# An antibody Fv against a Mesorhizobium 4'-phosphopantetheinyl transferase

The starting design is an antibody Fv whose heavy (VH) and light (VL) loops both rest on the target, a 4'-phosphopantetheinyl transferase family protein from an unclassified Mesorhizobium, possibly just one domain of it.

Target: MTANQRERALIARQTALPPDRLATLLFSAKETLFKGLYPVVRRFFGFDCAELRTPPANRCLRLHLTQTLCRELPAGESYDIRFNTTADWVLTWLAVHRLLRQA

Starting design: VH: EVQLVESGGALVQPGRSLRLSCAASGFTLRILSMHWVRQAPGKGLEWVSGIRLISGSIGYADSVKGRFTISRDNAKNSLYLQVNSLRAEDTALYYCVKLGQDDDEYSDYPNKLYYWGQGTLVTVSS VL: DIVMTQFPLSLPVTPGEPASISCRSSQSLVTFNGDNLLDWYLQKPGQSPQLLIYLVSNRFSGVPDRFSGSGSGTDFTLKISRVEAEDVGVYYCMQSFGWPTFGQGTRLEIK

Numbering is sequential along each chain. Binder residues are marked VH or VL, and all others are the target's. Every structure and effect here comes from comparing computed models, and none is measured.

In CDR-H2, VH Arg52, Ser55 and Ser57 converge on target Glu77, while VH Ile54 lies against Val40, Leu73 and Tyr79. CDR-H3 reaches Arg42. VL Phe32 nestles among Val41, Phe44, Phe45, Gln67 and Leu69, and VL Leu37, Asp39 and Ser96 surround Arg71. Each variant is built on and compared with the reference, the best design so far.

## CDR-H3 and the light-chain loops

Is predicted binding lost with VH Y106D + VH D108Y + VL F97V?

Prediction: No, it's preserved, and the reference stays. VH Tyr106 lies against Pro39 and Arg42, whereas aspartate there makes no steady contact. VH position 108 stays unengaged, and VL Val97 only grazes Thr68, where phenylalanine rested. Both original rings seem dispensable, though a new contact between VL Phe32 and Cys49 may compensate.

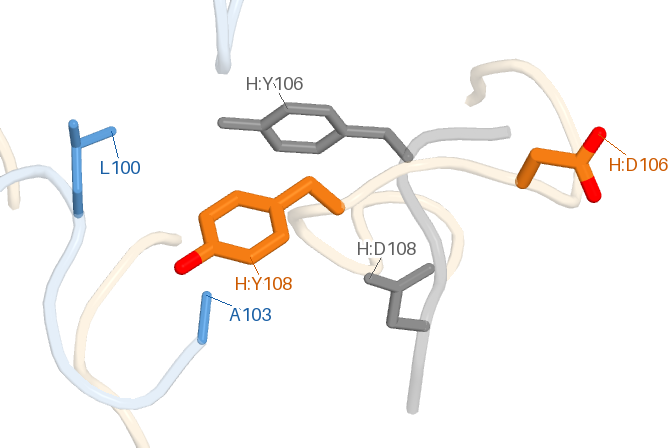
VH Y106D + VH D108Y near Leu100 and Ala103, the old binder overlaid on the new pose, with old side chains gray, new ones orange and target residues blue. Each close-up shows one of several predicted models, with close polar atoms joined by dashes; the text follows the consensus of the predictions, so the two can differ.

Is modelled binding preserved, improved, or reduced following VH G56S + VL L37A + VL F97A?

Prediction: Preserved, so the reference is unchanged. VH position 56 brushes His97 either way, and the alanines give up most of the packing on Arg71 and Thr68. The binder shifts, with VH Ile54 trading Val40 for target Leu37. That adjustment may offset the smaller side chains.

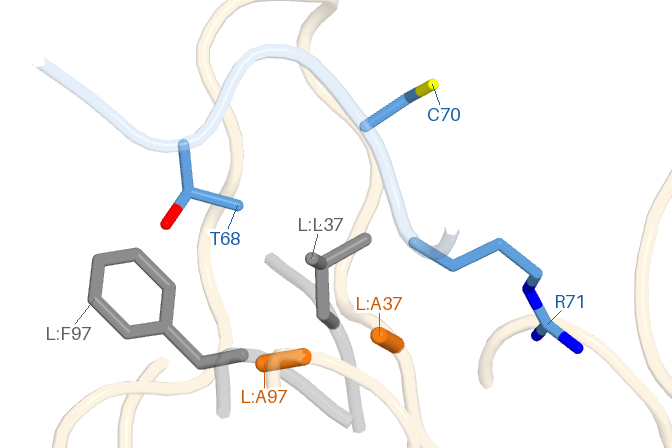
VL L37A + VL F97A beside Thr68, Cys70 and Arg71.

Is the VH G56R + VH P110T + VL L37D variant predicted to bind more strongly?

Prediction: No, it appears to bind far more weakly and is dropped. The model cannot place it reliably. VL Leu37 packed on Arg71, while VH Gly56 only brushed His97 and VH Pro110 had no steady partner. Aspartate removes nonpolar surface, and replacing glycine or proline can reshape a loop, but the effects cannot be separated.

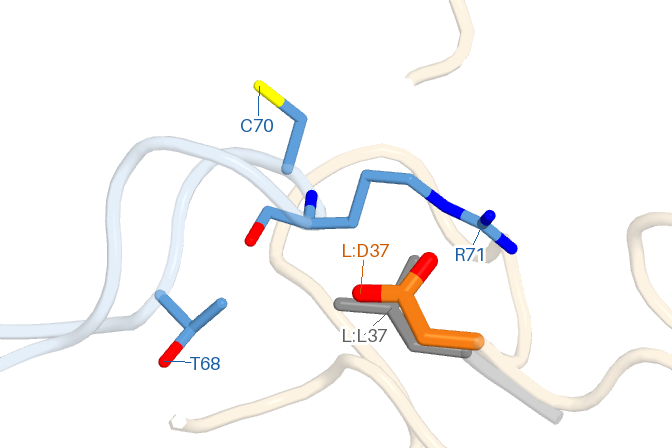
VL L37D with Thr68, Cys70 and Arg71.

## Around target Arg71

Determine whether predicted binding rises after VL S96T.

Prediction: Yes, it rises, and this becomes the reference. In CDR-L3, serine's hydrogen bond to Arg71 gives way to threonine packing against it, and VH Gln101 gains a hydrogen bond to the Pro39 backbone. The added methyl group probably suits arginine's long hydrocarbon stem.

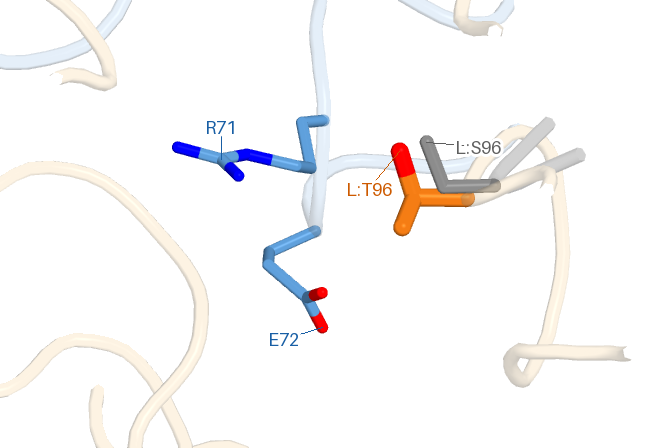
VL S96T beside Arg71 and Glu72.

What does VL L37Q do to computed affinity?

Prediction: It reduces it, so leucine stays. Leucine touches both Cys70 and Arg71, and glutamine keeps only Arg71. Despite new contacts elsewhere, nearby VL Phe32 loses Val41 and Phe44. Since alanine was tolerated in combination, polarity seems a likelier problem here than lost bulk.

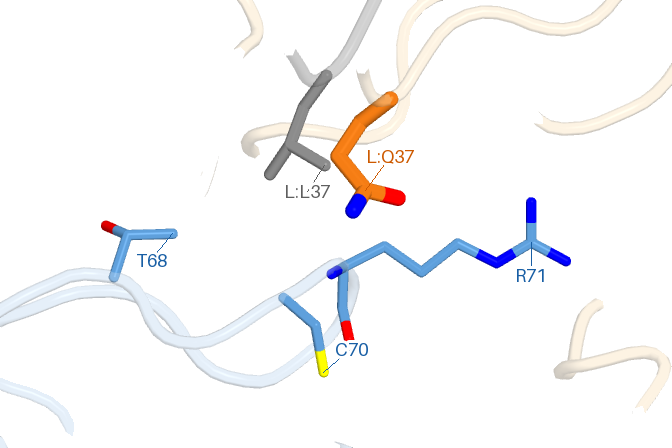
VL L37Q against Thr68, Cys70 and Arg71.

## CDR-H2 and the CDR1 loops

Is predicted binding lost with VH L29V + VH S55T + VL L37K?

Prediction: Yes, it declines sharply, and the variant is discarded. No dependable pose emerges. VH Leu29 had no steady contact, but VH Ser55 hydrogen-bonded to Glu77 beside Tyr79, where threonine might crowd. Lysine would put a positive charge where VL Leu37 met Cys70 and Arg71. Repulsion is plausible, though no substitution is isolated.

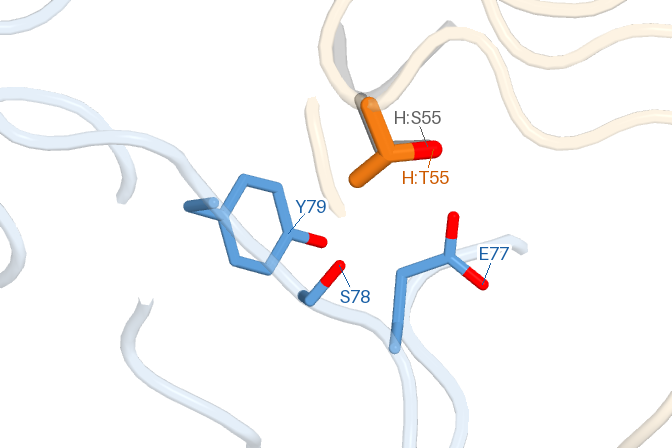
VH S55T near Glu77, Ser78 and Tyr79, with the variant overlaid on the earlier pose.

Is modelled binding preserved, improved, or reduced following VH L53V + VH S57D + VH Y114M?

Prediction: Reduced, and the reference stands. This variant's placement is also uncertain. VH Leu53 only skimmed Leu99, but the others had polar partners. Aspartate would face a like charge where VH Ser57 bonded to Glu77, and methionine lacks the hydroxyl of VH Tyr114, which bonded to Arg71. Either could contribute.

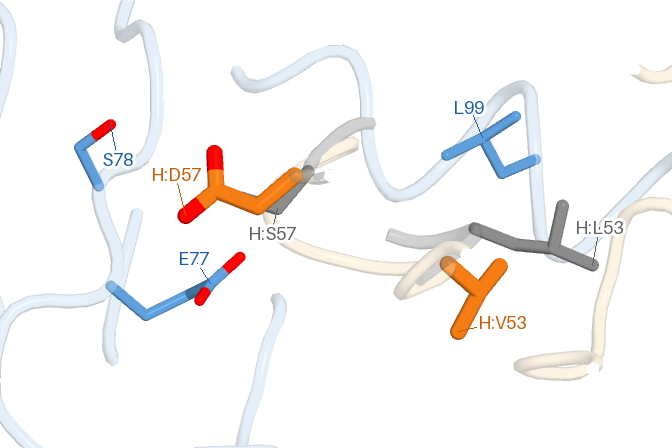
VH L53V + VH S57D near Glu77, Ser78 and Leu99, with the variant overlaid on the earlier pose.

Is the VL N33G variant predicted to bind more strongly?

Prediction: No, it appears to bind more weakly, so asparagine is kept. Both residues merely graze Arg43. However, adjacent VL Phe32 loses Val41 and Phe44 while gaining Cys49, and VH Gln101 loses its bond to Pro39. Glycine's flexibility may unsettle the loop that positions the phenylalanine.

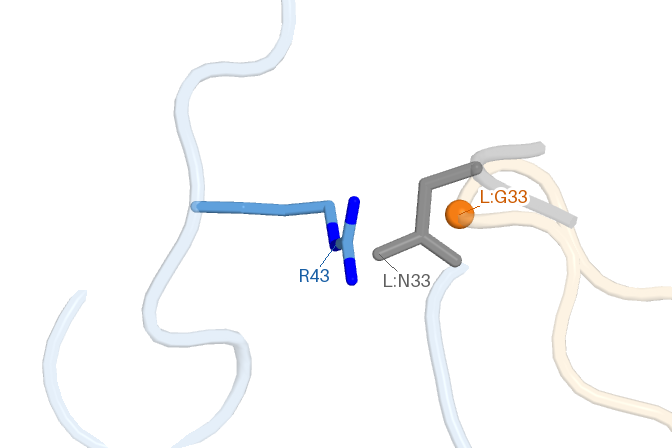
VL N33G near Arg43.

Determine whether predicted binding rises after VH L53H.

Prediction: No, it falls, and the reference holds. Histidine packs on Leu99, which leucine hardly reached, but the binder shifts. CDR-H2 gains contacts with Arg71 and Leu73, while VL Phe32 loses Phe44, VL Leu37 loses Cys70 and VH Gln101 loses Pro39. Accommodating the ring apparently costs more than it returns.

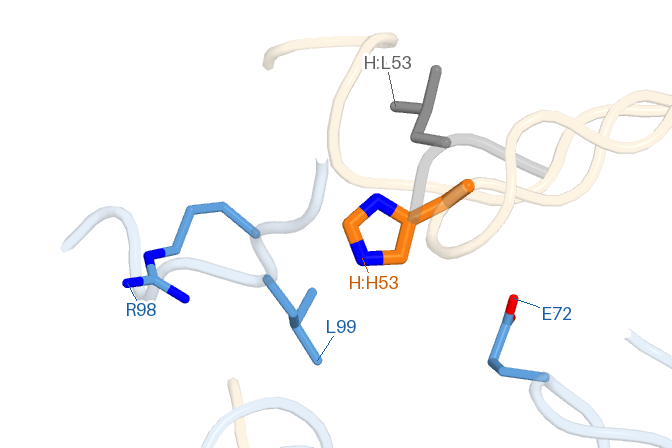
VH L53H with Glu72, Arg98 and Leu99.

What does VH I54K do to computed affinity?

Prediction: It reduces it greatly, so isoleucine remains. Isoleucine sits against Tyr79 and Val96, whereas the lysine variant finds no convincing position. The likely cause is the cost of burying a charge in a hydrophobic patch.

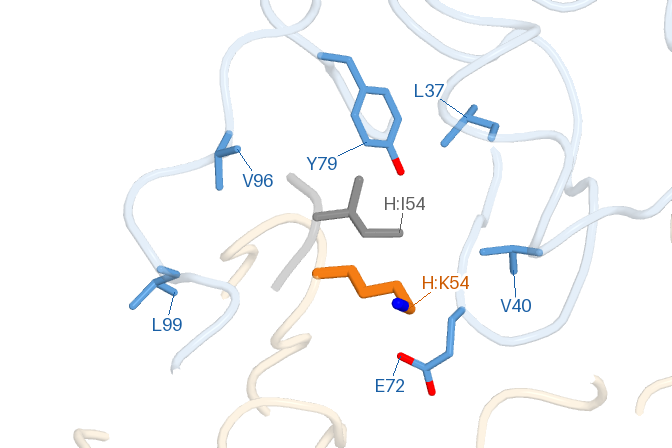
VH I54K among target Leu37, Val40, Glu72, Tyr79, Val96 and Leu99.

## CDR-H3 and the surrounding loops

Is predicted binding lost with VH M34S + VH Y109E?

Prediction: No, it's gained, and both substitutions enter the reference. VH Tyr109 packed on Arg42, yet neither new residue steadily touches the target. Instead, VH Asp102 forms a salt bridge with Arg42, and the backbones of VH Asp102 and Asp104 hydrogen-bond to it. Removing tyrosine may let the acidic loop close around the arginine, though the CDR-H1 substitution could also contribute.

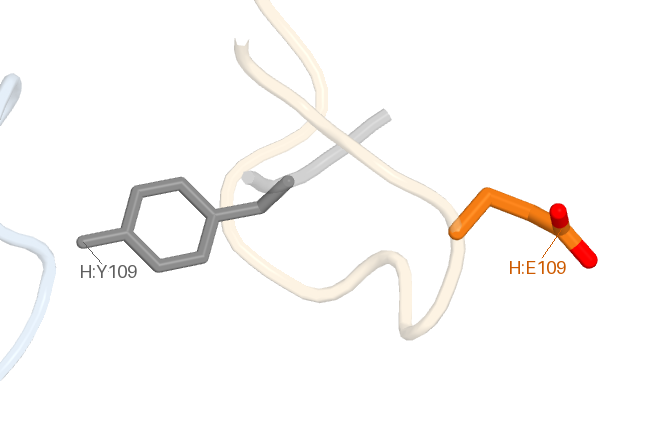
VH Y109E, with the old binder overlaid on the new pose and no target residue close enough to draw.

Is modelled binding preserved, improved, or reduced following VH K112Q + VH L113T + VL F60A?

Prediction: Improved, and all three are carried forward. Glutamine keeps lysine's hydrogen bond to the Val40 backbone and its packing on Arg71, though not its packing on Val40. The other two positions stay out of steady contact. The VH Glu109 backbone now bonds to Arg42, and VL Thr96 bonds to Arg71. Removing a positive charge beside Arg71 may help, but is not tested alone.

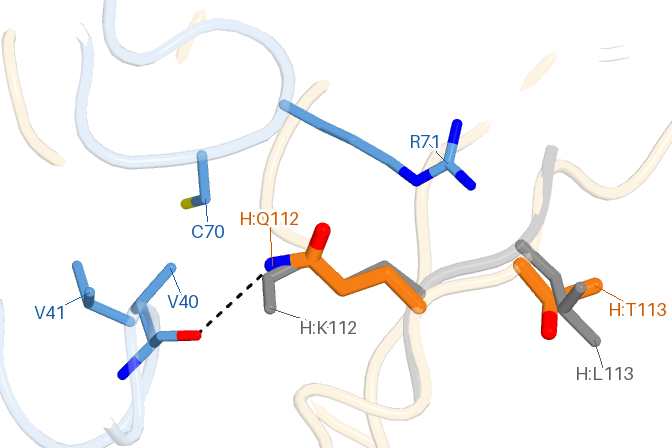
VH K112Q + VH L113T near Val40, Val41, Cys70 and Arg71.

Is the VL L55W variant predicted to bind more strongly?

Prediction: No, it appears to bind more weakly and is set aside. In CDR-L2, tryptophan packs on Arg71, which leucine only brushed, and VH gains contacts with His97, Leu99 and Leu100. These added contacts do not explain the decline.

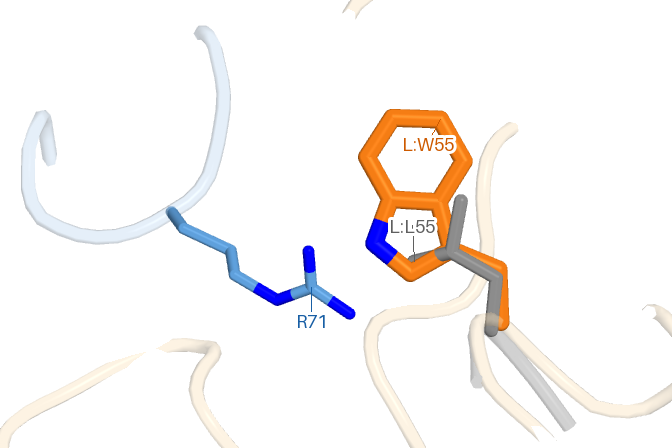
VL L55W beside Arg71.

Determine whether predicted binding rises after VH D102E.

Prediction: No, it stays flat, so aspartate is retained. The longer glutamate loses the salt bridge to Arg42 but keeps the backbone hydrogen bond, and VL Phe32 picks up Arg43. That salt bridge therefore seems dispensable.

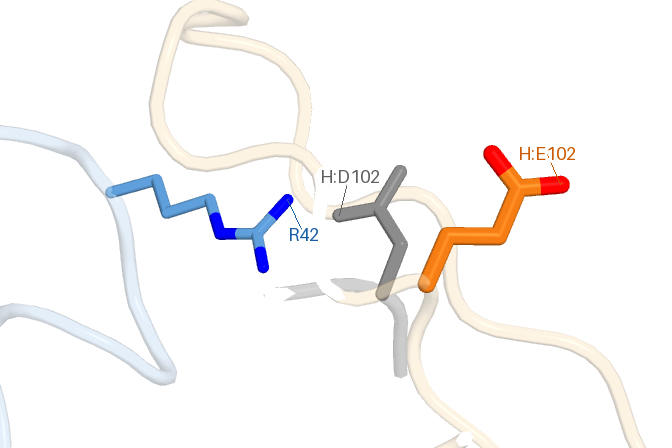
VH D102E beside Arg42.

What does VH L53Q do to computed affinity?

Prediction: It leaves it about level, and the reference is unchanged. Leucine here just skims Val96, whereas glutamine bonds to the Arg98 backbone and packs on Arg98 and Leu99. Those gains may be cancelled as VH Arg30 approaches the like-charged Arg101 and VH Glu109 loses its bond to Arg42.

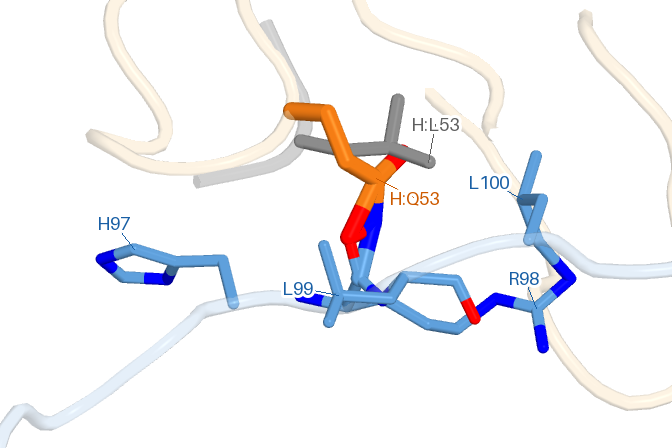
VH L53Q with His97, Arg98, Leu99 and Leu100.

Is predicted binding lost with VH D102E + VH Y114R?

Prediction: Yes, it declines steeply, and the pair is not kept. Glutamate again retains only the backbone bond to Arg42. VH Tyr114, which in this reference bonds to and packs on Glu72, becomes an arginine close to Arg71. The pose moves, and VH Asp104 and Glu109 release Arg42. Because VH D102E alone is neutral, the arginine is the likely cause, through repulsion and the lost tyrosine contacts.

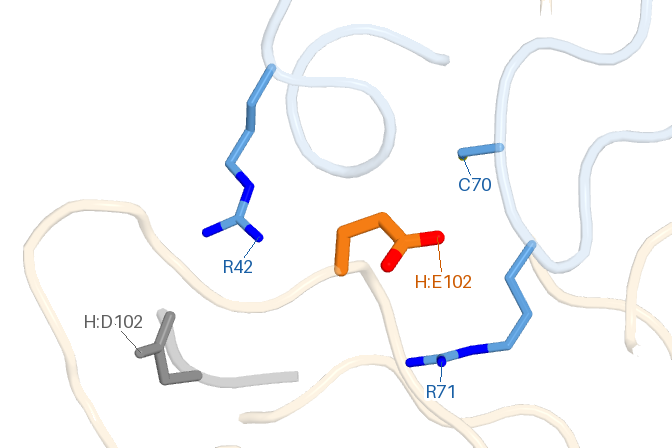
VH D102E with Arg42, Cys70 and Arg71, the old binder overlaid on the new pose.

## What the target wants

The best design carries VH M34S + VH Y109E + VH K112Q + VH L113T + VL F60A + VL S96T. It is predicted to bind far better than the start, with moderate confidence in its modelled interface.

Final design: VH: EVQLVESGGALVQPGRSLRLSCAASGFTLRILSSHWVRQAPGKGLEWVSGIRLISGSIGYADSVKGRFTISRDNAKNSLYLQVNSLRAEDTALYYCVKLGQDDDEYSDEPNQTYYWGQGTLVTVSS VL: DIVMTQFPLSLPVTPGEPASISCRSSQSLVTFNGDNLLDWYLQKPGQSPQLLIYLVSNRASGVPDRFSGSGSGTDFTLKISRVEAEDVGVYYCMQTFGWPTFGQGTRLEIK

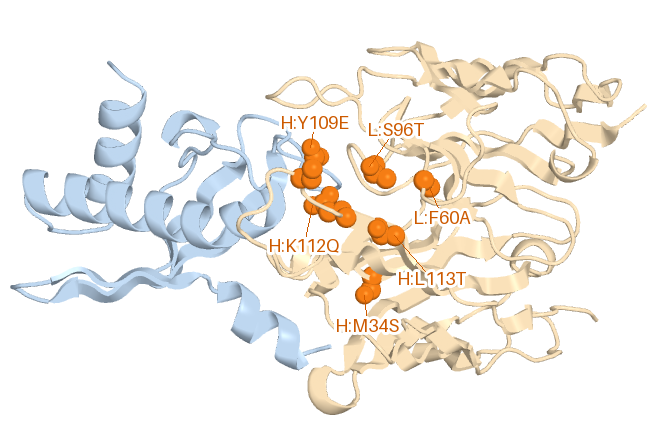
The final complex, with the target pale blue, the binder pale orange and side chains that differ from the start as orange spheres.

The predictions favor two hydrophobic anchors: VH Ile54 against target Leu37, Tyr79 and Val96, and VL Phe32 in the patch around Val41 and Phe44. Arg71 suits a mixed surround of nonpolar VL Leu37, acidic VL Asp39, and the neutral polar VL Thr96 and VH Gln112.

In the favored model, Glu72 takes hydrogen bonds from VH Ser33, His35 and Tyr114, Glu77 takes them from the small VH Ser55 and Ser57, and VH Arg52 pairs with both glutamates. The acidic CDR-H3 holds Arg42 largely through its backbone, while VH Glu109 forms a salt bridge with Arg43.

The predictions disfavor a charge at VH 54, new positive charge near Arg71, polar residues at VL 37 and glycine at VL 33. They also disfavor histidine at VH 53 and tryptophan at VL 55, even though both add contacts.